The nanobody covered a mostly helical surface of cytochrome c oxidase assembly factor 5 from a flatworm (Platyhelminthes). Leucines, isoleucines and phenylalanines gave this patch a greasy character, with positively charged lysines and arginines among them.

Target sequence: MFDSKYRGICEDQKVELLLCLIKSDCCQKLRKIPRDCLKEENFPRECTIARHNFDRCRAEILDKRTRLRGKRFESD

Starting nanobody: QLQLVESGGGLVQAGGSMRLSCAASRNIIDYAMGWHRQAPGKQRELVAKIFSDRPTYADSVKGRFTISRDNTKNTVYLQMNSLKVEDTAVYYCAAEHLLFDSDYWGQGTQVTVSS

Structure prediction before any mutation:
Amino acid sequence: MFDSKYRGICEDQKVELLLCLIKSDCCQKLRKIPRDCLKEENFPRECTIARHNFDRCRAEILDKRTRLRGKRFESD
Amino acid sequence: QLQLVESGGGLVQAGGSMRLSCAASRNIIDYAMGWHRQAPGKQRELVAKIFSDRPTYADSVKGRFTISRDNTKNTVYLQMNSLKVEDTAVYYCAAEHLLFDSDYWGQGTQVTVSS
Repeated sequence: MFDSKYRGICEDQKVELLLCLIKSDCCQKLRKIPRDCLKEENFPRECTIARHNFDRCRAEILDKRTRLRGKRFESD
Repeated sequence: QLQLVESGGGLVQAGGSMRLSCAASRNIIDYAMGWHRQAPGKQRELVAKIFSDRPTYADSVKGRFTISRDNTKNTVYLQMNSLKVEDTAVYYCAAEHLLFDSDYWGQGTQVTVSS
């Protein structure tokens, strides 16, 4: 028996990015929430790889939905 | 969609205590949770916020109010002690998504502090 959770595409990458942002000076010293730390002027450089991995995962999911089924499933 | 329902407001004497609750319709792990208040004729102001178990407070309430969360109940609390007449306001629960521009608000609960 397997329960699966379908919300939160790229959940592992999302969690990794959030943990990186939470530990950064932006969240710890400036007391900003992670969302505000994604802004270019606030973004912690140490989280660049985690952000890239999350963005890549989301892009790959969208590309696979379009290519693998041979039909459009999303409208712009 | 995330729905937020506040409870626990009412009338209380100055110097008294009151606890507000905010029940969320789903898991709140991806959100910063907060309490805001709006007194008549004033702009809404942040009272307290919590994410990753780290609270932040407005200067006007530090030492008197405590925000907390119960992950098993998807509920956030505001414990208000040493209440003053100037704490009278409608108190709103708010959820801010930690990564995306998605904000949700409750309908508010009235807190009235009488002298």

All structures and binding effects described here were computed, not measured. Each round edited the template, meaning the best design so far. Residues are numbered sequentially along each chain, without an antibody numbering scheme.

## Round 1: S52A/D53E

In the binder's CDR2, Ser52 rested against target Ile22, while Asp53 had no lasting contact. The edited design was predicted to bind more tightly and became the template. Ala52 still met Ile22, and Glu53 grazed target Met1. Alanine may suit a nonpolar neighbour better than serine does, although either edit could have contributed.

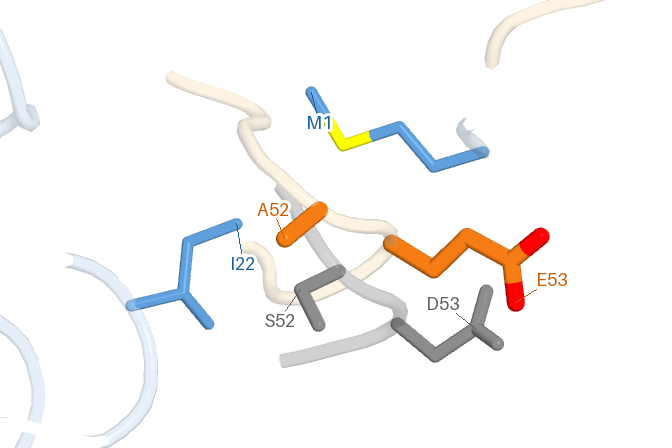
S52A/D53E near target Met1 and Ile22, with old side chains gray, new ones orange and target residues blue. Dashes in these pictures mark polar contacts in a single prediction; the text counts only contacts that most of the models share.

## Round 2: D30P/A52G

Asp30 in CDR1 formed a salt bridge with target Lys14, and Ala52 touched target Ile22. Predicted affinity was far lower, and the nanobody could not be placed reliably. Losing both a charge pair and a methyl group, while changing backbone flexibility, may explain it.

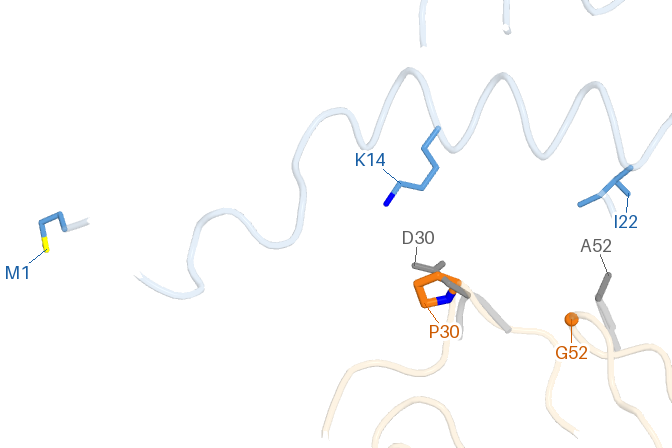
D30P/A52G with target Met1, Lys14 and Ile22.

## Round 3: H97E/F100V

Both original CDR3 residues hydrogen-bonded to target Arg35 through their backbones, and Phe100 also lay against target Phe54 and Arg58. The pair was predicted to impair binding severely. No dependable arrangement emerged, perhaps partly because valine lacks the reach of an aromatic ring.

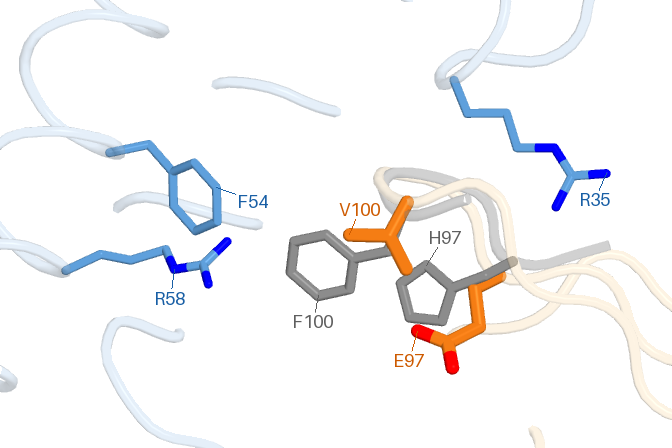
H97E/F100V with target Arg35, Phe54 and Arg58.

## Round 4: D30W/R54V

Binder Asp30 paired with target Lys14, while binder Arg54 hydrogen-bonded to target Gln28. Predicted binding was essentially unchanged, so the template stayed. Trp30 spread over target Glu11, Lys14, Val15 and Leu18, and Val54 met target Arg31, but binder Leu99 lost target Phe54. Gains and losses may have cancelled.

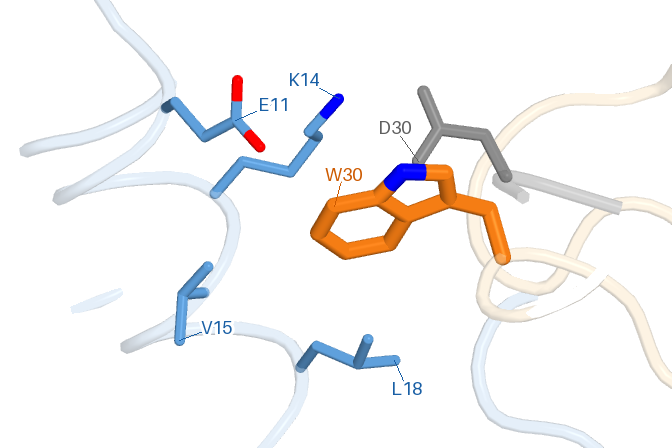
D30W with target Glu11, Lys14, Val15 and Leu18.

## Round 5: R54I

This time Arg54, the binder's link to target Gln28, changed alone. Predicted affinity was higher, and the edit was carried forward. Ile54 settled against target Arg31, as did binder Phe51. In the starting model Arg54 had sat close to Arg31, so isoleucine probably replaced charge repulsion with nonpolar contact.

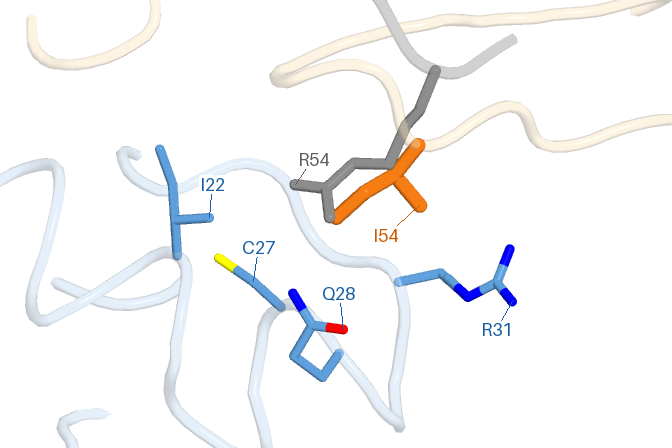
R54I with target Ile22, Cys27, Gln28 and Arg31.

## Round 6: L99D/D101G

In CDR3, Leu99 nestled among target Lys14, Leu18 and Phe54, whereas Asp101 only brushed target Arg35. This variant was predicted to bind far more weakly. Its position on the target was uncertain. Aspartate would be costly to bury among greasy residues, and glycine may have loosened the loop.

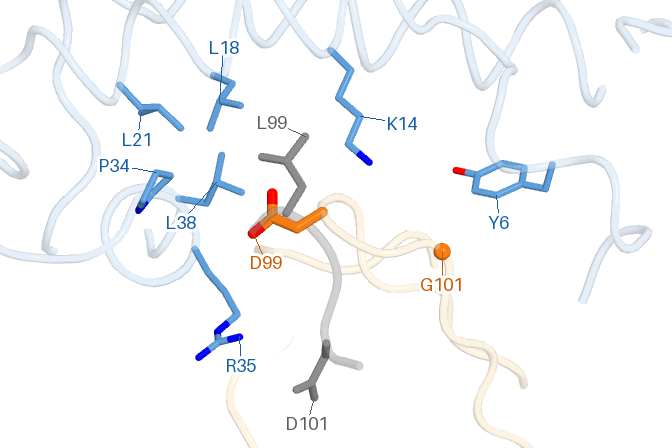
L99D/D101G with target residues including Lys14, Leu18 and Arg35.

## Round 7: R26H/K49F

Arg26 in CDR1 had no stable partner, and Lys49 in CDR2 just reached target Ile33. Predicted binding was sharply reduced, with no trustworthy model of the complex. Such sparse contacts did not explain the loss.

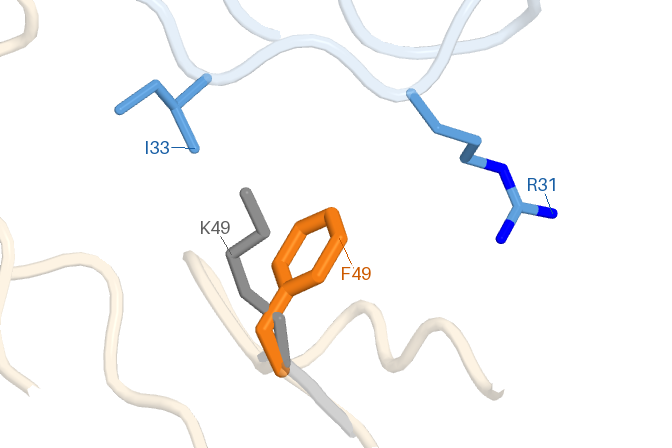
K49F, overlaid on the earlier design's pose, with target Arg31 and Ile33.

## Round 8: F51I/S102Y

The ring of Phe51 in CDR2 contacted target Cys27, Arg31, Lys32, Ile33 and Pro34, while Ser102 in CDR3 skimmed target Arg35. These edits were predicted to impair binding. Ile51 retained only Ile33, and neighbouring CDR2 residues lost target Ile22 and Arg31. New contacts, including a backbone hydrogen bond from Tyr102 to Arg35 and packing at target Met1 and Phe2, apparently could not compensate.

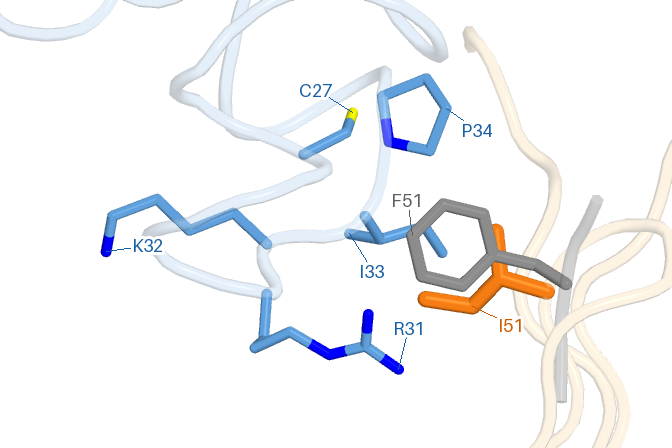
F51I with target Cys27 and Arg31 through Pro34.

## Round 9: D101P

Binder Asp101 made only glancing contact with target Arg35. With proline there, predicted binding was about the same, and the edit was not kept. Pro101 touched Arg35 just as lightly, suggesting that the negative charge here contributed little.

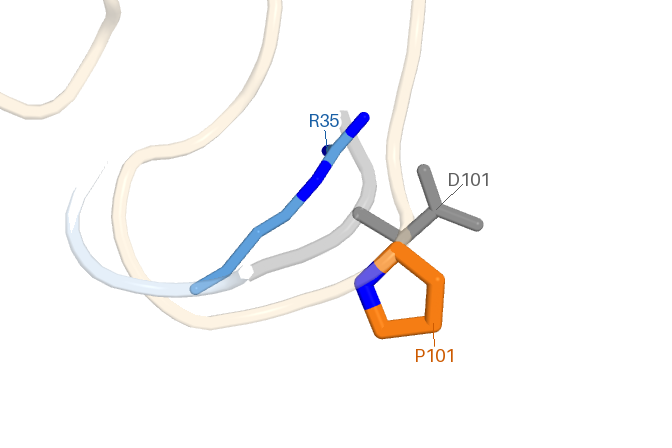
D101P beside target Arg35.

## Round 10: I54M/F100P

Binder Ile54 leaned on target Arg31, while Phe100 engaged target Arg35, Phe54 and Arg58. Predicted affinity was much lower. Met54 kept Arg31, but the nanobody shifted, Pro100 lay against target Arg35 and Leu38, and binder positions 97 and 100 lost their backbone hydrogen bonds to Arg35. Proline may have distorted CDR3, though it was not tested alone.

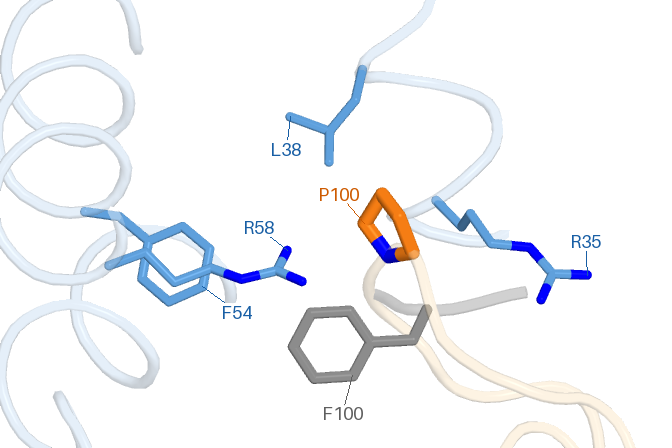
F100P with target Arg35, Leu38, Phe54 and Arg58.

## Round 11: F51L/D103P

Binder Phe51 covered target Cys27 and Arg31 through Pro34, and Asp103 in CDR3 made a salt bridge with target Arg35. The resulting design was predicted to bind much more weakly. It had no reliable placement, plausibly because an aromatic surface and a charge pair disappeared together.

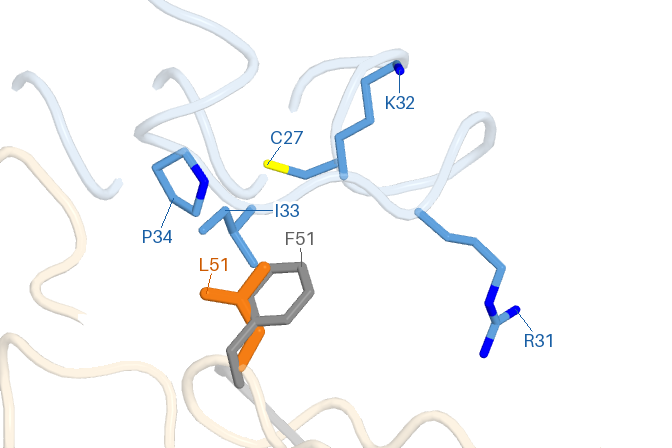
F51L with target Cys27 and Arg31 through Pro34.

## Round 12: L98P/F100A

Leu98 in CDR3 touched target Leu18 and Pro34 and shared a backbone-to-backbone hydrogen bond with target Arg35. Phe100 bonded to Arg35 too, with its ring against target Phe54 and Arg58. Predicted binding was greatly reduced, leaving the new contacts uncertain. Proline lacks a backbone NH and alanine has little bulk, so both hydrogen bonding and packing may have suffered.

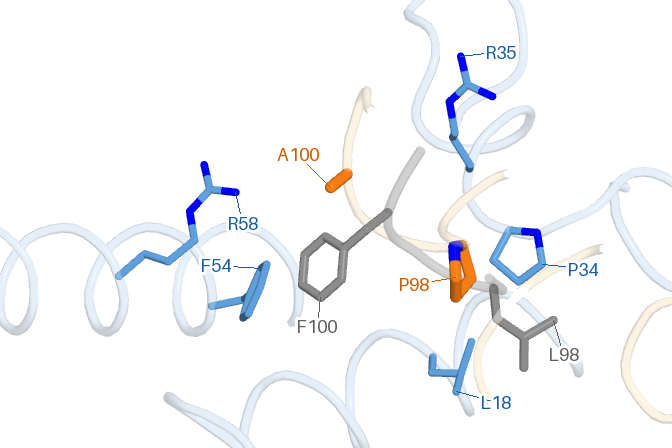
L98P/F100A with target Leu18, Pro34, Arg35, Phe54 and Arg58.

## Round 13: P55I/S102R

The backbone of Pro55 in CDR2 hydrogen-bonded to target Arg31, and binder Ser102 lightly touched target Arg35. Together the edits were predicted to improve binding, and both entered the template. Ile55 preserved the hydrogen bond, and Arg102 still hardly reached Arg35, so the contacts left the gain unexplained.

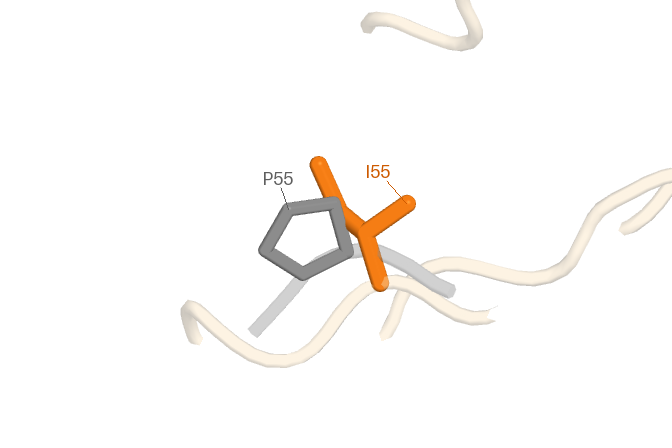
P55I, with no target residue near enough to draw.

## Round 14: H97Y

Binder His97 held target Arg35 through a backbone hydrogen bond. With tyrosine, predicted affinity was far lower, and no convincing complex emerged. A backbone contact alone could not account for this, but the larger ring may have disturbed the shape of CDR3.

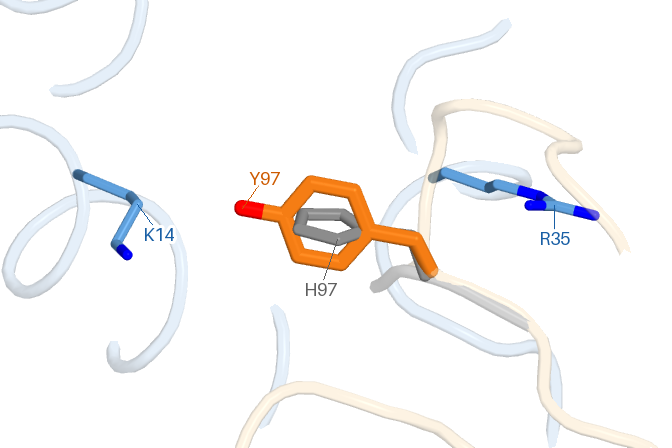
H97Y, overlaid on the earlier design's pose, with target Lys14 and Arg35.

## Round 15: D103W

Binder Asp103 offered its negative charge to target Arg35. Tryptophan was predicted to impair binding. It scarcely touched Arg35, and although binder Glu96 gained packing against that arginine, the missing salt bridge probably mattered more.

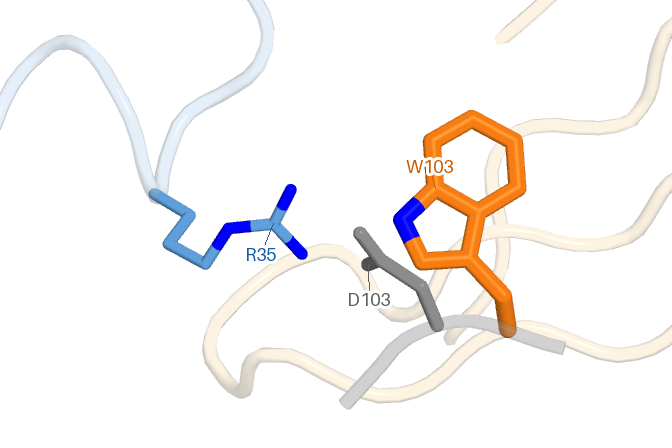
D103W beside target Arg35.

## Round 16: F51V/D101L

Binder Phe51 spanned target Cys27 and Arg31 through Pro34, while Asp101 grazed target Arg35. The variant was predicted to bind far more weakly and could not be positioned with confidence. Because position 101 had tolerated proline, the lost ring seemed the likelier cause, though neither edit was isolated.

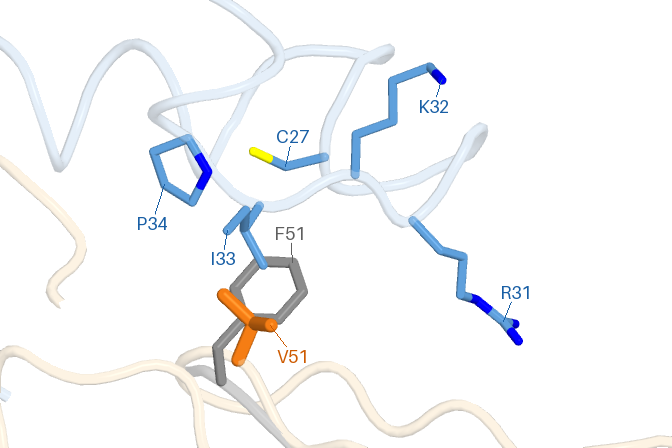
F51V, overlaid on the earlier design's pose, with target Cys27 and Arg31 through Pro34.

## Round 17: L99Y/D103W

Binder Leu99 sat against target Lys14, Leu18 and Phe54, and Asp103 paired with target Arg35. Predicted binding was strongly reduced. Tyr99 met target Leu18 and Leu38, while Trp103 only brushed Arg35. Binder Leu98 gained target Ile33 but lost Leu18, and Phe100 lost target Phe54 and Arg58. The drop exceeded that of D103W alone, suggesting that the bulkier tyrosine displaced its neighbours.

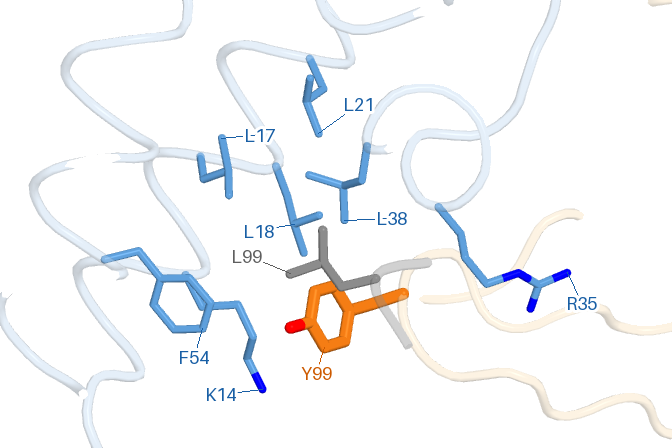
L99Y with target residues including Lys14, Leu18, Leu38 and Phe54.

## What this target wants

The best design carried S52A/D53E/R54I/P55I/S102R. It was predicted to bind far more tightly than the starting nanobody, with a confidently modelled interface.

Final sequence: QLQLVESGGGLVQAGGSMRLSCAASRNIIDYAMGWHRQAPGKQRELVAKIFAEIITYADSVKGRFTISRDNTKNTVYLQMNSLKVEDTAVYYCAAEHLLFDRDYWGQGTQVTVSS

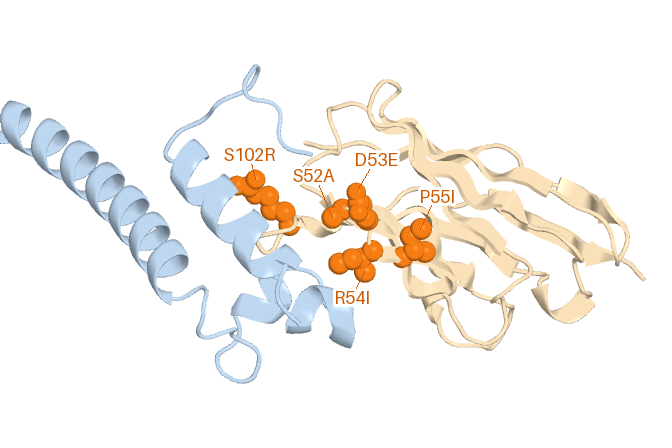
The final complex, with the target pale blue, the binder pale orange and side chains that differ from the start as orange spheres.

The predictions favor a CDR3 that surrounds target Arg35, with backbone hydrogen bonds from His97, Leu98 and Phe100 and salt bridges from Glu96 and Asp103. The same loop needs well-fitted nonpolar side chains: leucines at 98 and 99 against target Leu18, and an aromatic ring at 100 against target Phe54 and Arg58.

In CDR2, they favor phenylalanine at 51 across target Arg31 through Pro34, and isoleucine over arginine at 54. Binder Ala52, Glu53, Ile55 and Arg102 are worth retaining, although their predicted benefits appeared only in pairs. Binder positions 30 and 101 showed some room for variation.

The models argue against shrinking the binder's rings at 51 and 100, placing aspartate or tyrosine at 99, or introducing proline at 98, 100 or 103, though that evidence came from paired edits. The clearest things to avoid, each predicted to impair binding on its own, are tyrosine at 97 and tryptophan in place of the acid at 103.